Researcher: How does a binder grip a small protein whose surface mixes hydrophobic side chains with exposed backbone groups and flexible, partly acidic stretches? The target is a CI repressor from Rhodobacterales, possibly just one domain of it, and the binder is a nanobody.

Target sequence: MKNLIHIWPTVADLADDLGLPYQTVHSWTARGIPAKRYAEIITAARRKGHALSFEDLAGPLDNEDAA

Starting nanobody: QVQLVESGGGPVEAGGSLRLSCAASGRTSSTYAMAWFRQAPGKEREFLSVLNLRSGSTSIADSVKGRFTMSRDPAKITVYLQMNGLKPEDTAVYYCAADSKPFGFGFIFREDFSDWGQGTQVTVSS

Structure prediction before any mutation:
Amino acid sequence: MKNLIHIWPTVADLADDLGLPYQTVHSWTARGIPAKRYAEIITAARRKGHALSFEDLAGPLDNEDAA
Amino acid sequence: QVQLVESGGGPVEAGGSLRLSCAASGRTSSTYAMAWFRQAPGKEREFLSVLNLRSGSTSIADSVKGRFTMSRDPAKITVYLQMNGLKPEDTAVYYCAADSKPFGFGFIFREDFSDWGQGTQVTVSS
């Protein structure tokens, strides 16, 4: 499982840090994070003392294989 | 609906250890993550740890990293929180939570936990 909850406990916390609407960020919980957002999420995590990689943000391949 | 029952709380001296347990029952087939949270009086509910039931992977909040460890019983839907080096500031009601997302795609946040136990009190005295 890819999770960000230890960095941002809520959708609102992440949305606030990115300056994005709540609904935009909330949609990622079902659809995955758009690749165009990866760099700004990595930057925001670094400001909070966390290192993330592009692999951490990519959608789980297991869901596609399980289908 | 998933029913969650926490146990293992109680009084403990500072520096001591406790292990909390959470047994899940009911319709657990749609749950893919379980988590521990805590709430001290007058504070908001704080995330502590999450475990993915399919992979066994865990994440833990910075505030308790190195002291708290989450694990599961591989034979059943039961998760544990091992708490070491307890401090008076760890005094809180500890909650177990389970998600009900219909599919395990994406990321998980506090809003995704739909089922919660009644909580178990941990009181750390100095």

Modeller: It has to bury nonpolar surface while satisfying the polar groups it covers. All structures and binding effects here are predicted, and none is measured. Numbering runs sequentially along each chain, not by an antibody scheme, and substitutions are always in the binder.

Initially, the binder's CDR3 loop makes most of the contacts, with F109 against the target's W8 to V11, L14 and T29. The binder's framework F47 covers target I5 and H6, and its D62 hydrogen-bonds to target H50.

Researcher: What happens with S57A and E111L?

Modeller: The variant ranks far lower, with no reliable binding pose. S57 in CDR2 only grazes target M1, but E111 in CDR3 lies against target T10 and V11 and hydrogen-bonds to the V11 backbone. A leucine side chain cannot accept a hydrogen bond, which may be the larger cost. The starting design remains the current lead.

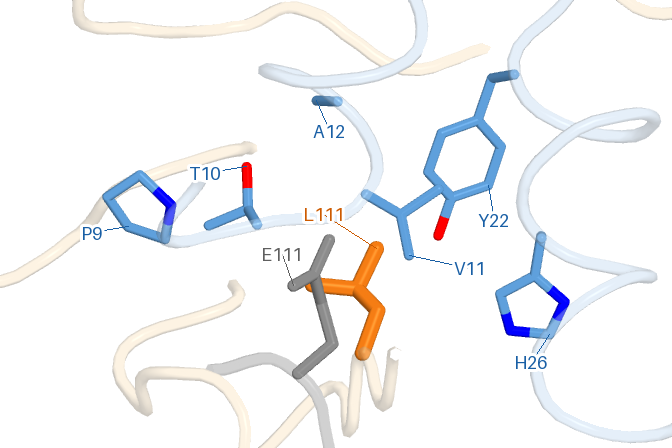
E111L near target T10, V11 and Y22, with the old side chain gray, the new one orange and target residues blue. Here and below, any dashes link polar atoms that lie close in one sampled model; only those that persist from model to model count as bonds in the text.

Researcher: And K101R, F107V and I108V, all in CDR3?

Modeller: Together they are predicted to be neutral, and are not kept. R101 hydrogen-bonds to target T29, whose backbone the lysine bound. F107 spans target K2 to L4, I33 and L57, whereas the smaller valine meets M1, T29 and I33. V108 gains a backbone hydrogen bond to target N3, and binder D112 bonds to target H26. The gains and losses may cancel.

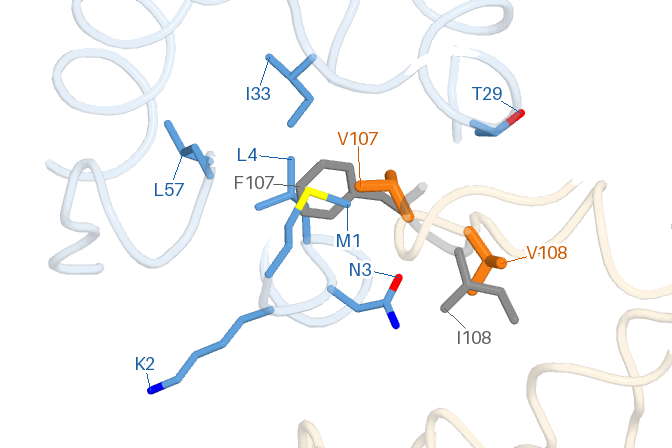
F107V and I108V among target M1, N3, L4 and I33.

Researcher: What about A33L with K101R and F107V?

Modeller: The modelled interface improves, and this becomes the current lead. The contacts do not explain why: L33 in CDR1 and R101 have no persistent target partner, and V107 retains only target I33. Elsewhere, binder F109 adds target V25, and D112 again bonds to H26. The loop may sit better, but no single substitution can take the credit.

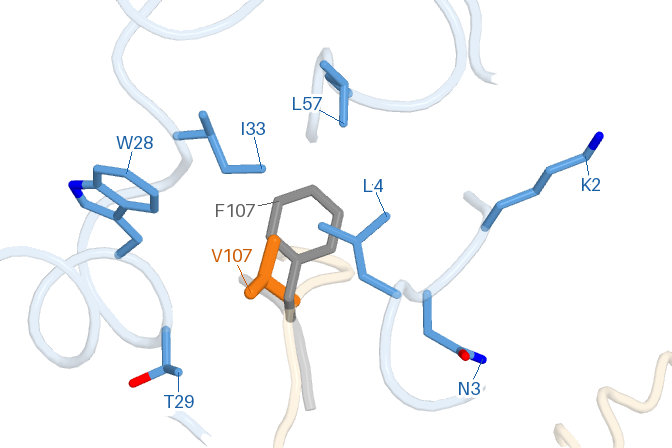
F107V beside target L4, W28, T29 and I33.

Researcher: How do P102S, F105Y and E111F fare on that background?

Modeller: They are strongly disfavored by the calculation, which cannot place the binder with confidence. P102 has no lasting contact, and F105 rests against target A30. E111 now bonds to target Y22 as well as the V11 backbone, so replacing its carboxylate with a nonpolar ring is a plausible cause, though not an isolated one.

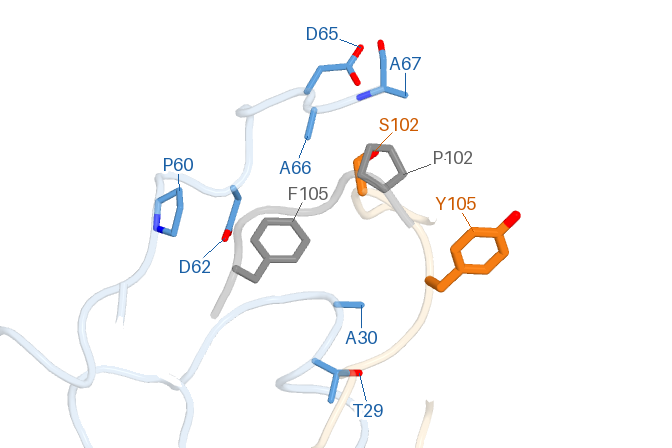
F105Y and P102S laid onto the earlier design's pose, near target A30, P60 and D62.

Researcher: Suppose the substitutions are F105H and V107A.

Modeller: That variant ranks lower. H105 keeps the contact with target A30 and adds a hydrogen bond to the T29 backbone, while A107 still reaches target I33. Both side chains are less hydrophobic than before, so the new bond may not repay the lost nonpolar burial.

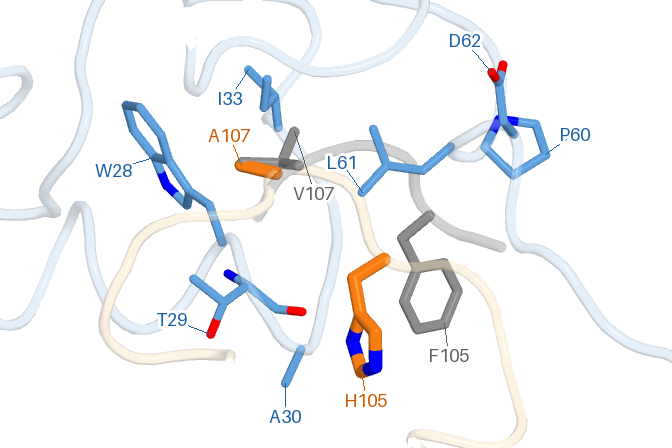
F105H and V107A near target T29, A30 and I33.

Researcher: What do F105I, F109D and D112S do?

Modeller: They are predicted to be severely deleterious, leaving no trustworthy pose. In the current lead, F105 touches target A30, and D112 contacts target H26 and T29. F109 occupies a largely hydrophobic patch including target W8, V11, L14 and V25. Burying a short, charged aspartate there should be costly, making it the main suspect.

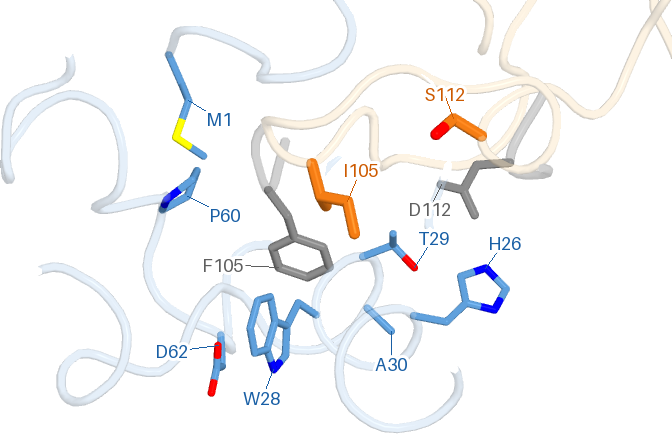
F105I and D112S laid onto the earlier design's pose, near target H26, T29 and A30.

Researcher: And P102T, G104A and F109L?

Modeller: The ranking falls sharply, and no dependable complex emerges. Leucine is hydrophobic, but may not fill the patch as the flat ring of F109 does. P102 and G104 make no regular target contact, yet proline and glycine influence backbone shape, so the loop could also be distorted.

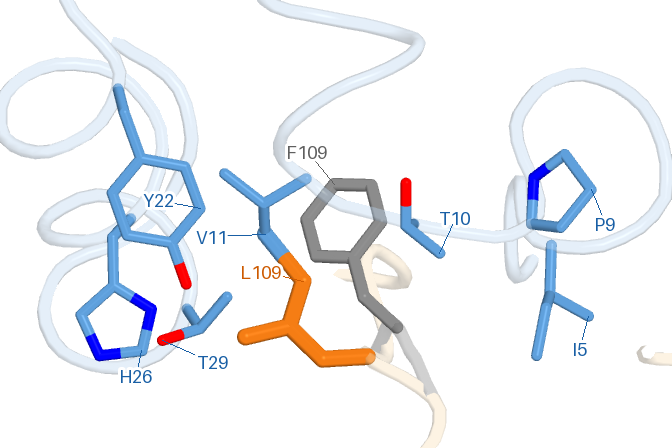
F109L near target P9, V11, Y22 and T29.

Researcher: What is predicted for G104E with R110I?

Modeller: The modelled interface deteriorates greatly. I110 preserves the arginine's backbone hydrogen bond to target P9 and its contact with T10. E104, replacing a glycine with no partner, brushes target D62, bringing like charges together. Binder F37 gains target I5, but S59 loses target H6 and F105 loses A30. Repulsion or reduced loop flexibility could be shifting the fit.

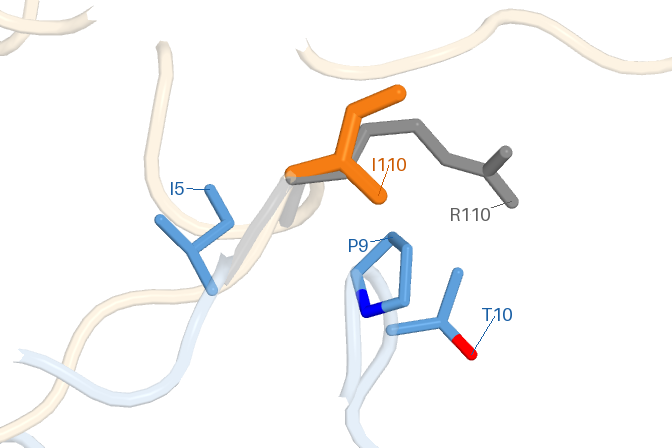
R110I beside target I5, P9 and T10.

Researcher: How about G104S, V107S and F109Y?

Modeller: This set ranks far below the current lead, and its pose is uncertain. It removes the glycine's freedom, puts a polar group where V107 meets target I33, and adds a hydroxyl to the ring lying against target V11 and L14. Any of these could hurt, so tyrosine alone cannot be blamed.

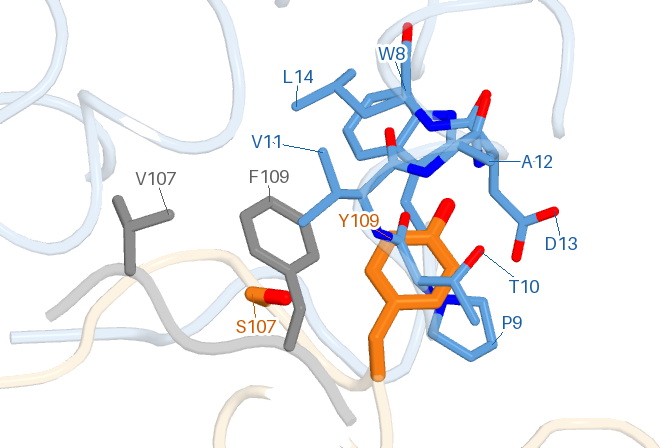
F109Y and V107S laid onto the earlier design's pose, near target W8, V11 and L14.

Researcher: What comes of F103W, I108A and F109L?

Modeller: The calculation heavily disfavors them and finds no convincing pose. F103 has no stable partner, and I108 only skims target N3 and I5. F109L is shared with an earlier poor variant and alters the only extensive contact involved, which suggests that the phenylalanine matters.

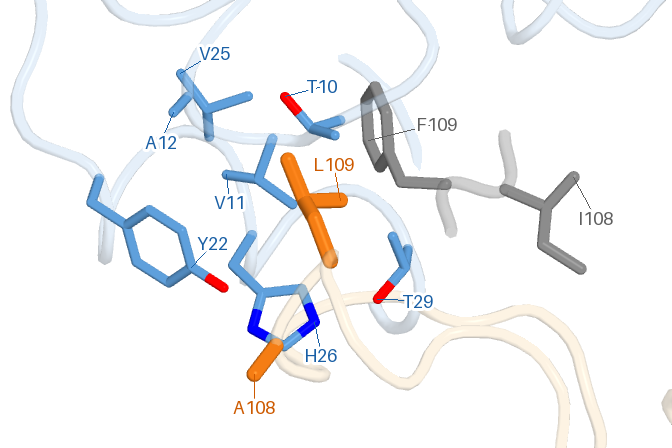
F109L and I108A laid onto the earlier design's pose, near target V11, V25 and T29.

Researcher: And Y32L with D112S?

Modeller: The pair is predicted to be beneficial and joins the current lead. Neither residue at CDR1 position 32 holds a persistent contact. S112 gives up the aspartate's bond to target H26 and only just reaches T29, while binder V107 gains a backbone hydrogen bond with target W28. Perhaps the loop settles more closely. D112S is evidently tolerable here, which points away from it as the cause of the earlier collapse.

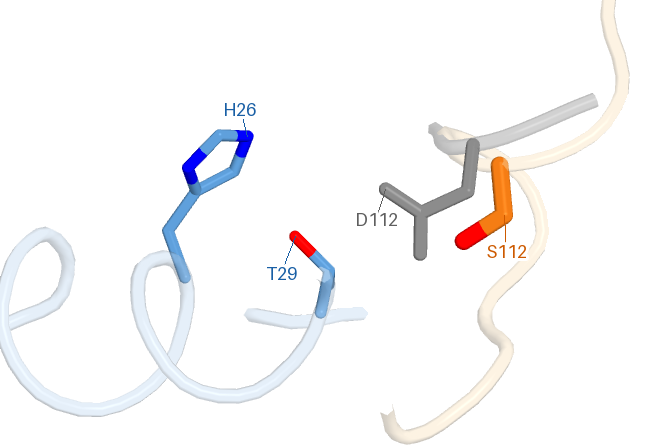
D112S beside target H26 and T29.

Researcher: What is the effect of P102S and R110M?

Modeller: The variant ranks lower, for no reason visible in the contacts. S102, like the proline, has no consistent partner, and M110 keeps both the backbone bond to target P9 and the contact with T10. Lost proline rigidity or lost positive charge might contribute.

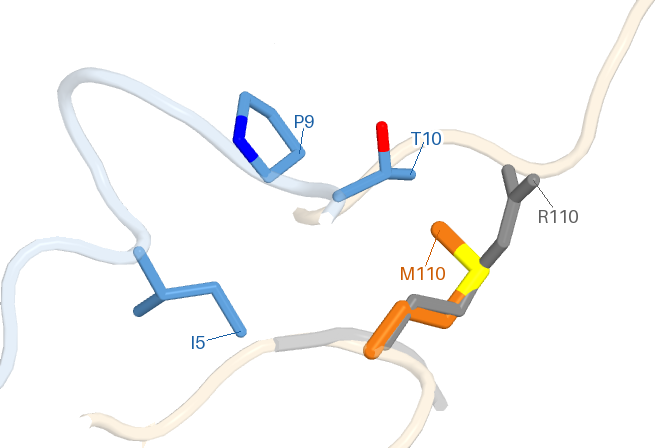
R110M, from the variant with P102S, near target P9 and T10.

Researcher: And if R110M is paired with R54A?

Modeller: The ranking is essentially unchanged, so the current lead stays. In CDR2, alanine loses the contacts R54 makes with target E64 and A67, while binder I108 picks up target L61. M110 again preserves the interactions with target P9 and T10, as expected where the hydrogen bond uses only backbone atoms.

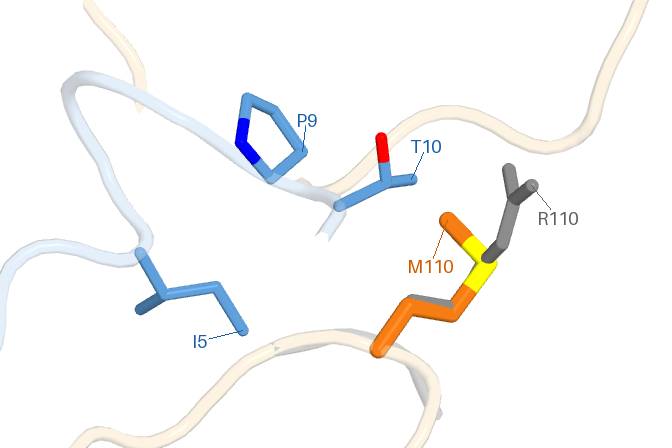
R110M, from the variant with R54A, near target P9 and T10.

Researcher: How does the calculation treat F103L and E111T?

Modeller: As strongly deleterious, with no well-defined pose. F103 has only a glancing contact with target D62, so E111 is the likelier source. Threonine is polar, but short and uncharged, and probably cannot reproduce the glutamate's bond to the target's V11 backbone.

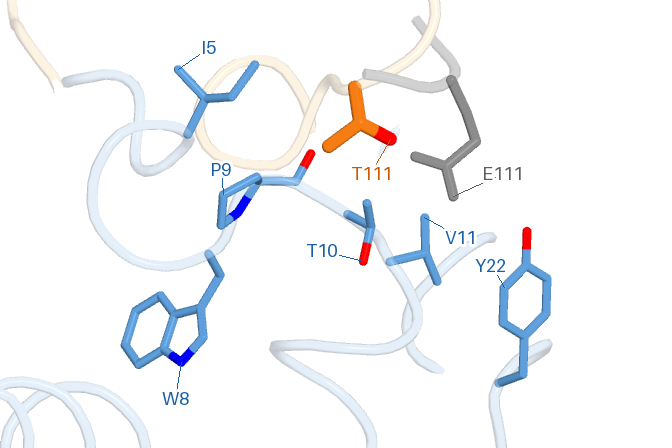
E111T laid onto the earlier design's pose, near target T10, V11 and Y22.

Researcher: What about F109M and R110L?

Modeller: They rank much lower, and the binder has no credible placement. Other replacements of R110 preserve its backbone bond to target P9, so suspicion falls on position 109. Flexible methionine may be a poor substitute for a rigid ring against target W8, V11 and L14.

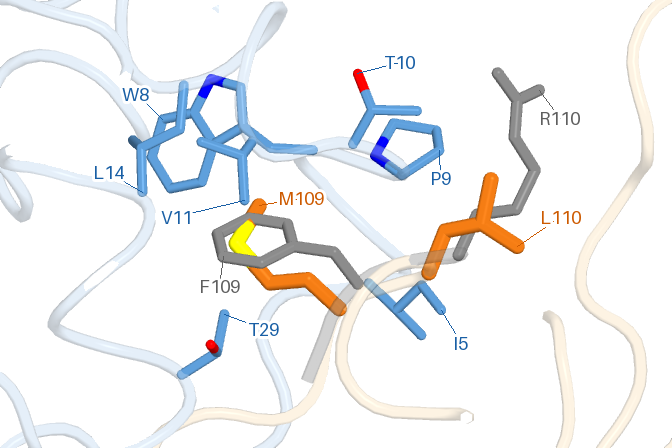
F109M and R110L near target W8, P9, V11 and L14.

Researcher: And F105I together with I108V?

Modeller: This variant is favored by the calculation and becomes the current lead. F105 lay against target P60, whereas isoleucine lightly touches P60 and T29 to R31. Position 108 trades a faint contact with target I5 for packing against L61. Binder G104 gains a backbone hydrogen bond with target L61, V50 meets target N3, and S55 meets target E64. The smaller side chains may together let the target's C-terminal stretch come closer.

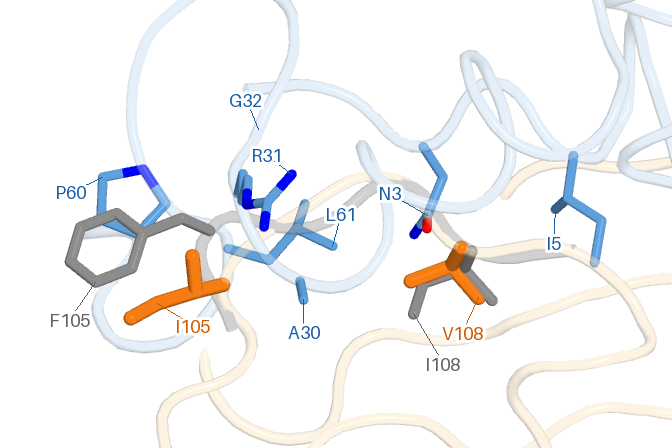
F105I and I108V near target A30, R31, P60 and L61.

Researcher: What do R54A and R110M do on this background?

Modeller: Here the modelled interface deteriorates, and the pair is not kept. M110 still holds target P9 and T10. But R54 now lies against the target's acidic D62, and that contact disappears, along with those of binder V50 with target N3 and S55 with target E64. The arginine may support the new arrangement, which would explain why a previously neutral pair now carries a cost.

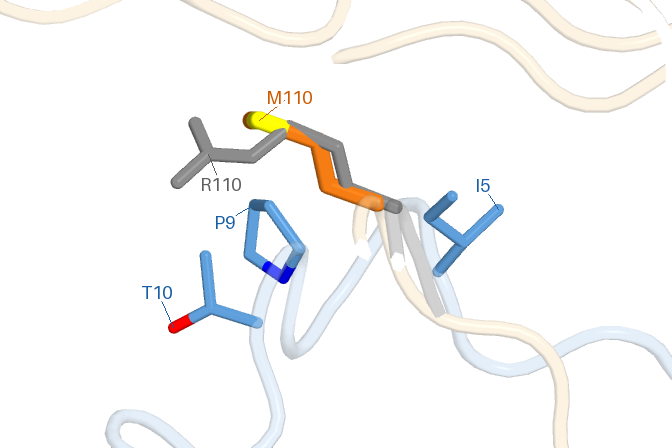
R110M beside target I5, P9 and T10.

Researcher: Which design is best overall?

Modeller: The one carrying Y32L, A33L, K101R, F105I, F107V, I108V and D112S. It ranks far above the start, and its interface is confidently predicted.

Final sequence: QVQLVESGGGPVEAGGSLRLSCAASGRTSSTLLMAWFRQAPGKEREFLSVLNLRSGSTSIADSVKGRFTMSRDPAKITVYLQMNGLKPEDTAVYYCAADSRPFGIGVVFRESFSDWGQGTQVTVSS

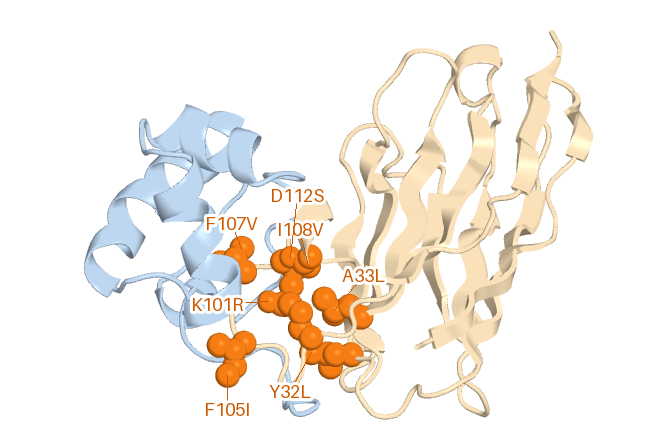
The whole final complex, with the target pale blue, the binder pale orange and side chains that differ from the start as orange spheres.

Researcher: So what does this target want from a binder?

Modeller: The predictions favor phenylalanine at binder position 109, against the target's hydrophobic patch around W8, V11, L14 and V25, and glutamate at 111, bonding to the target's V11 backbone. Every variant replacing either ranks far lower, although each also carries other substitutions.

Around this core they favor compact, branched hydrophobic residues at 105, 107 and 108, with V107 against target W28 and I33 and V108 against L61. Backbone hydrogen bonds join binder G104, V107 and R110 to target L61, W28 and P9, respectively. Binder R54 suits the target's acidic tail, R101 bonds to the target's T29 backbone, and the framework keeps its hold on target I5, H6 and H50.

The predictions argue against replacing P102 or G104, putting polar residues at 105 or 107, or placing negative charge near target D62. They also caution against judging a substitution by its new hydrogen bonds alone, or assuming that it will act alike on every background.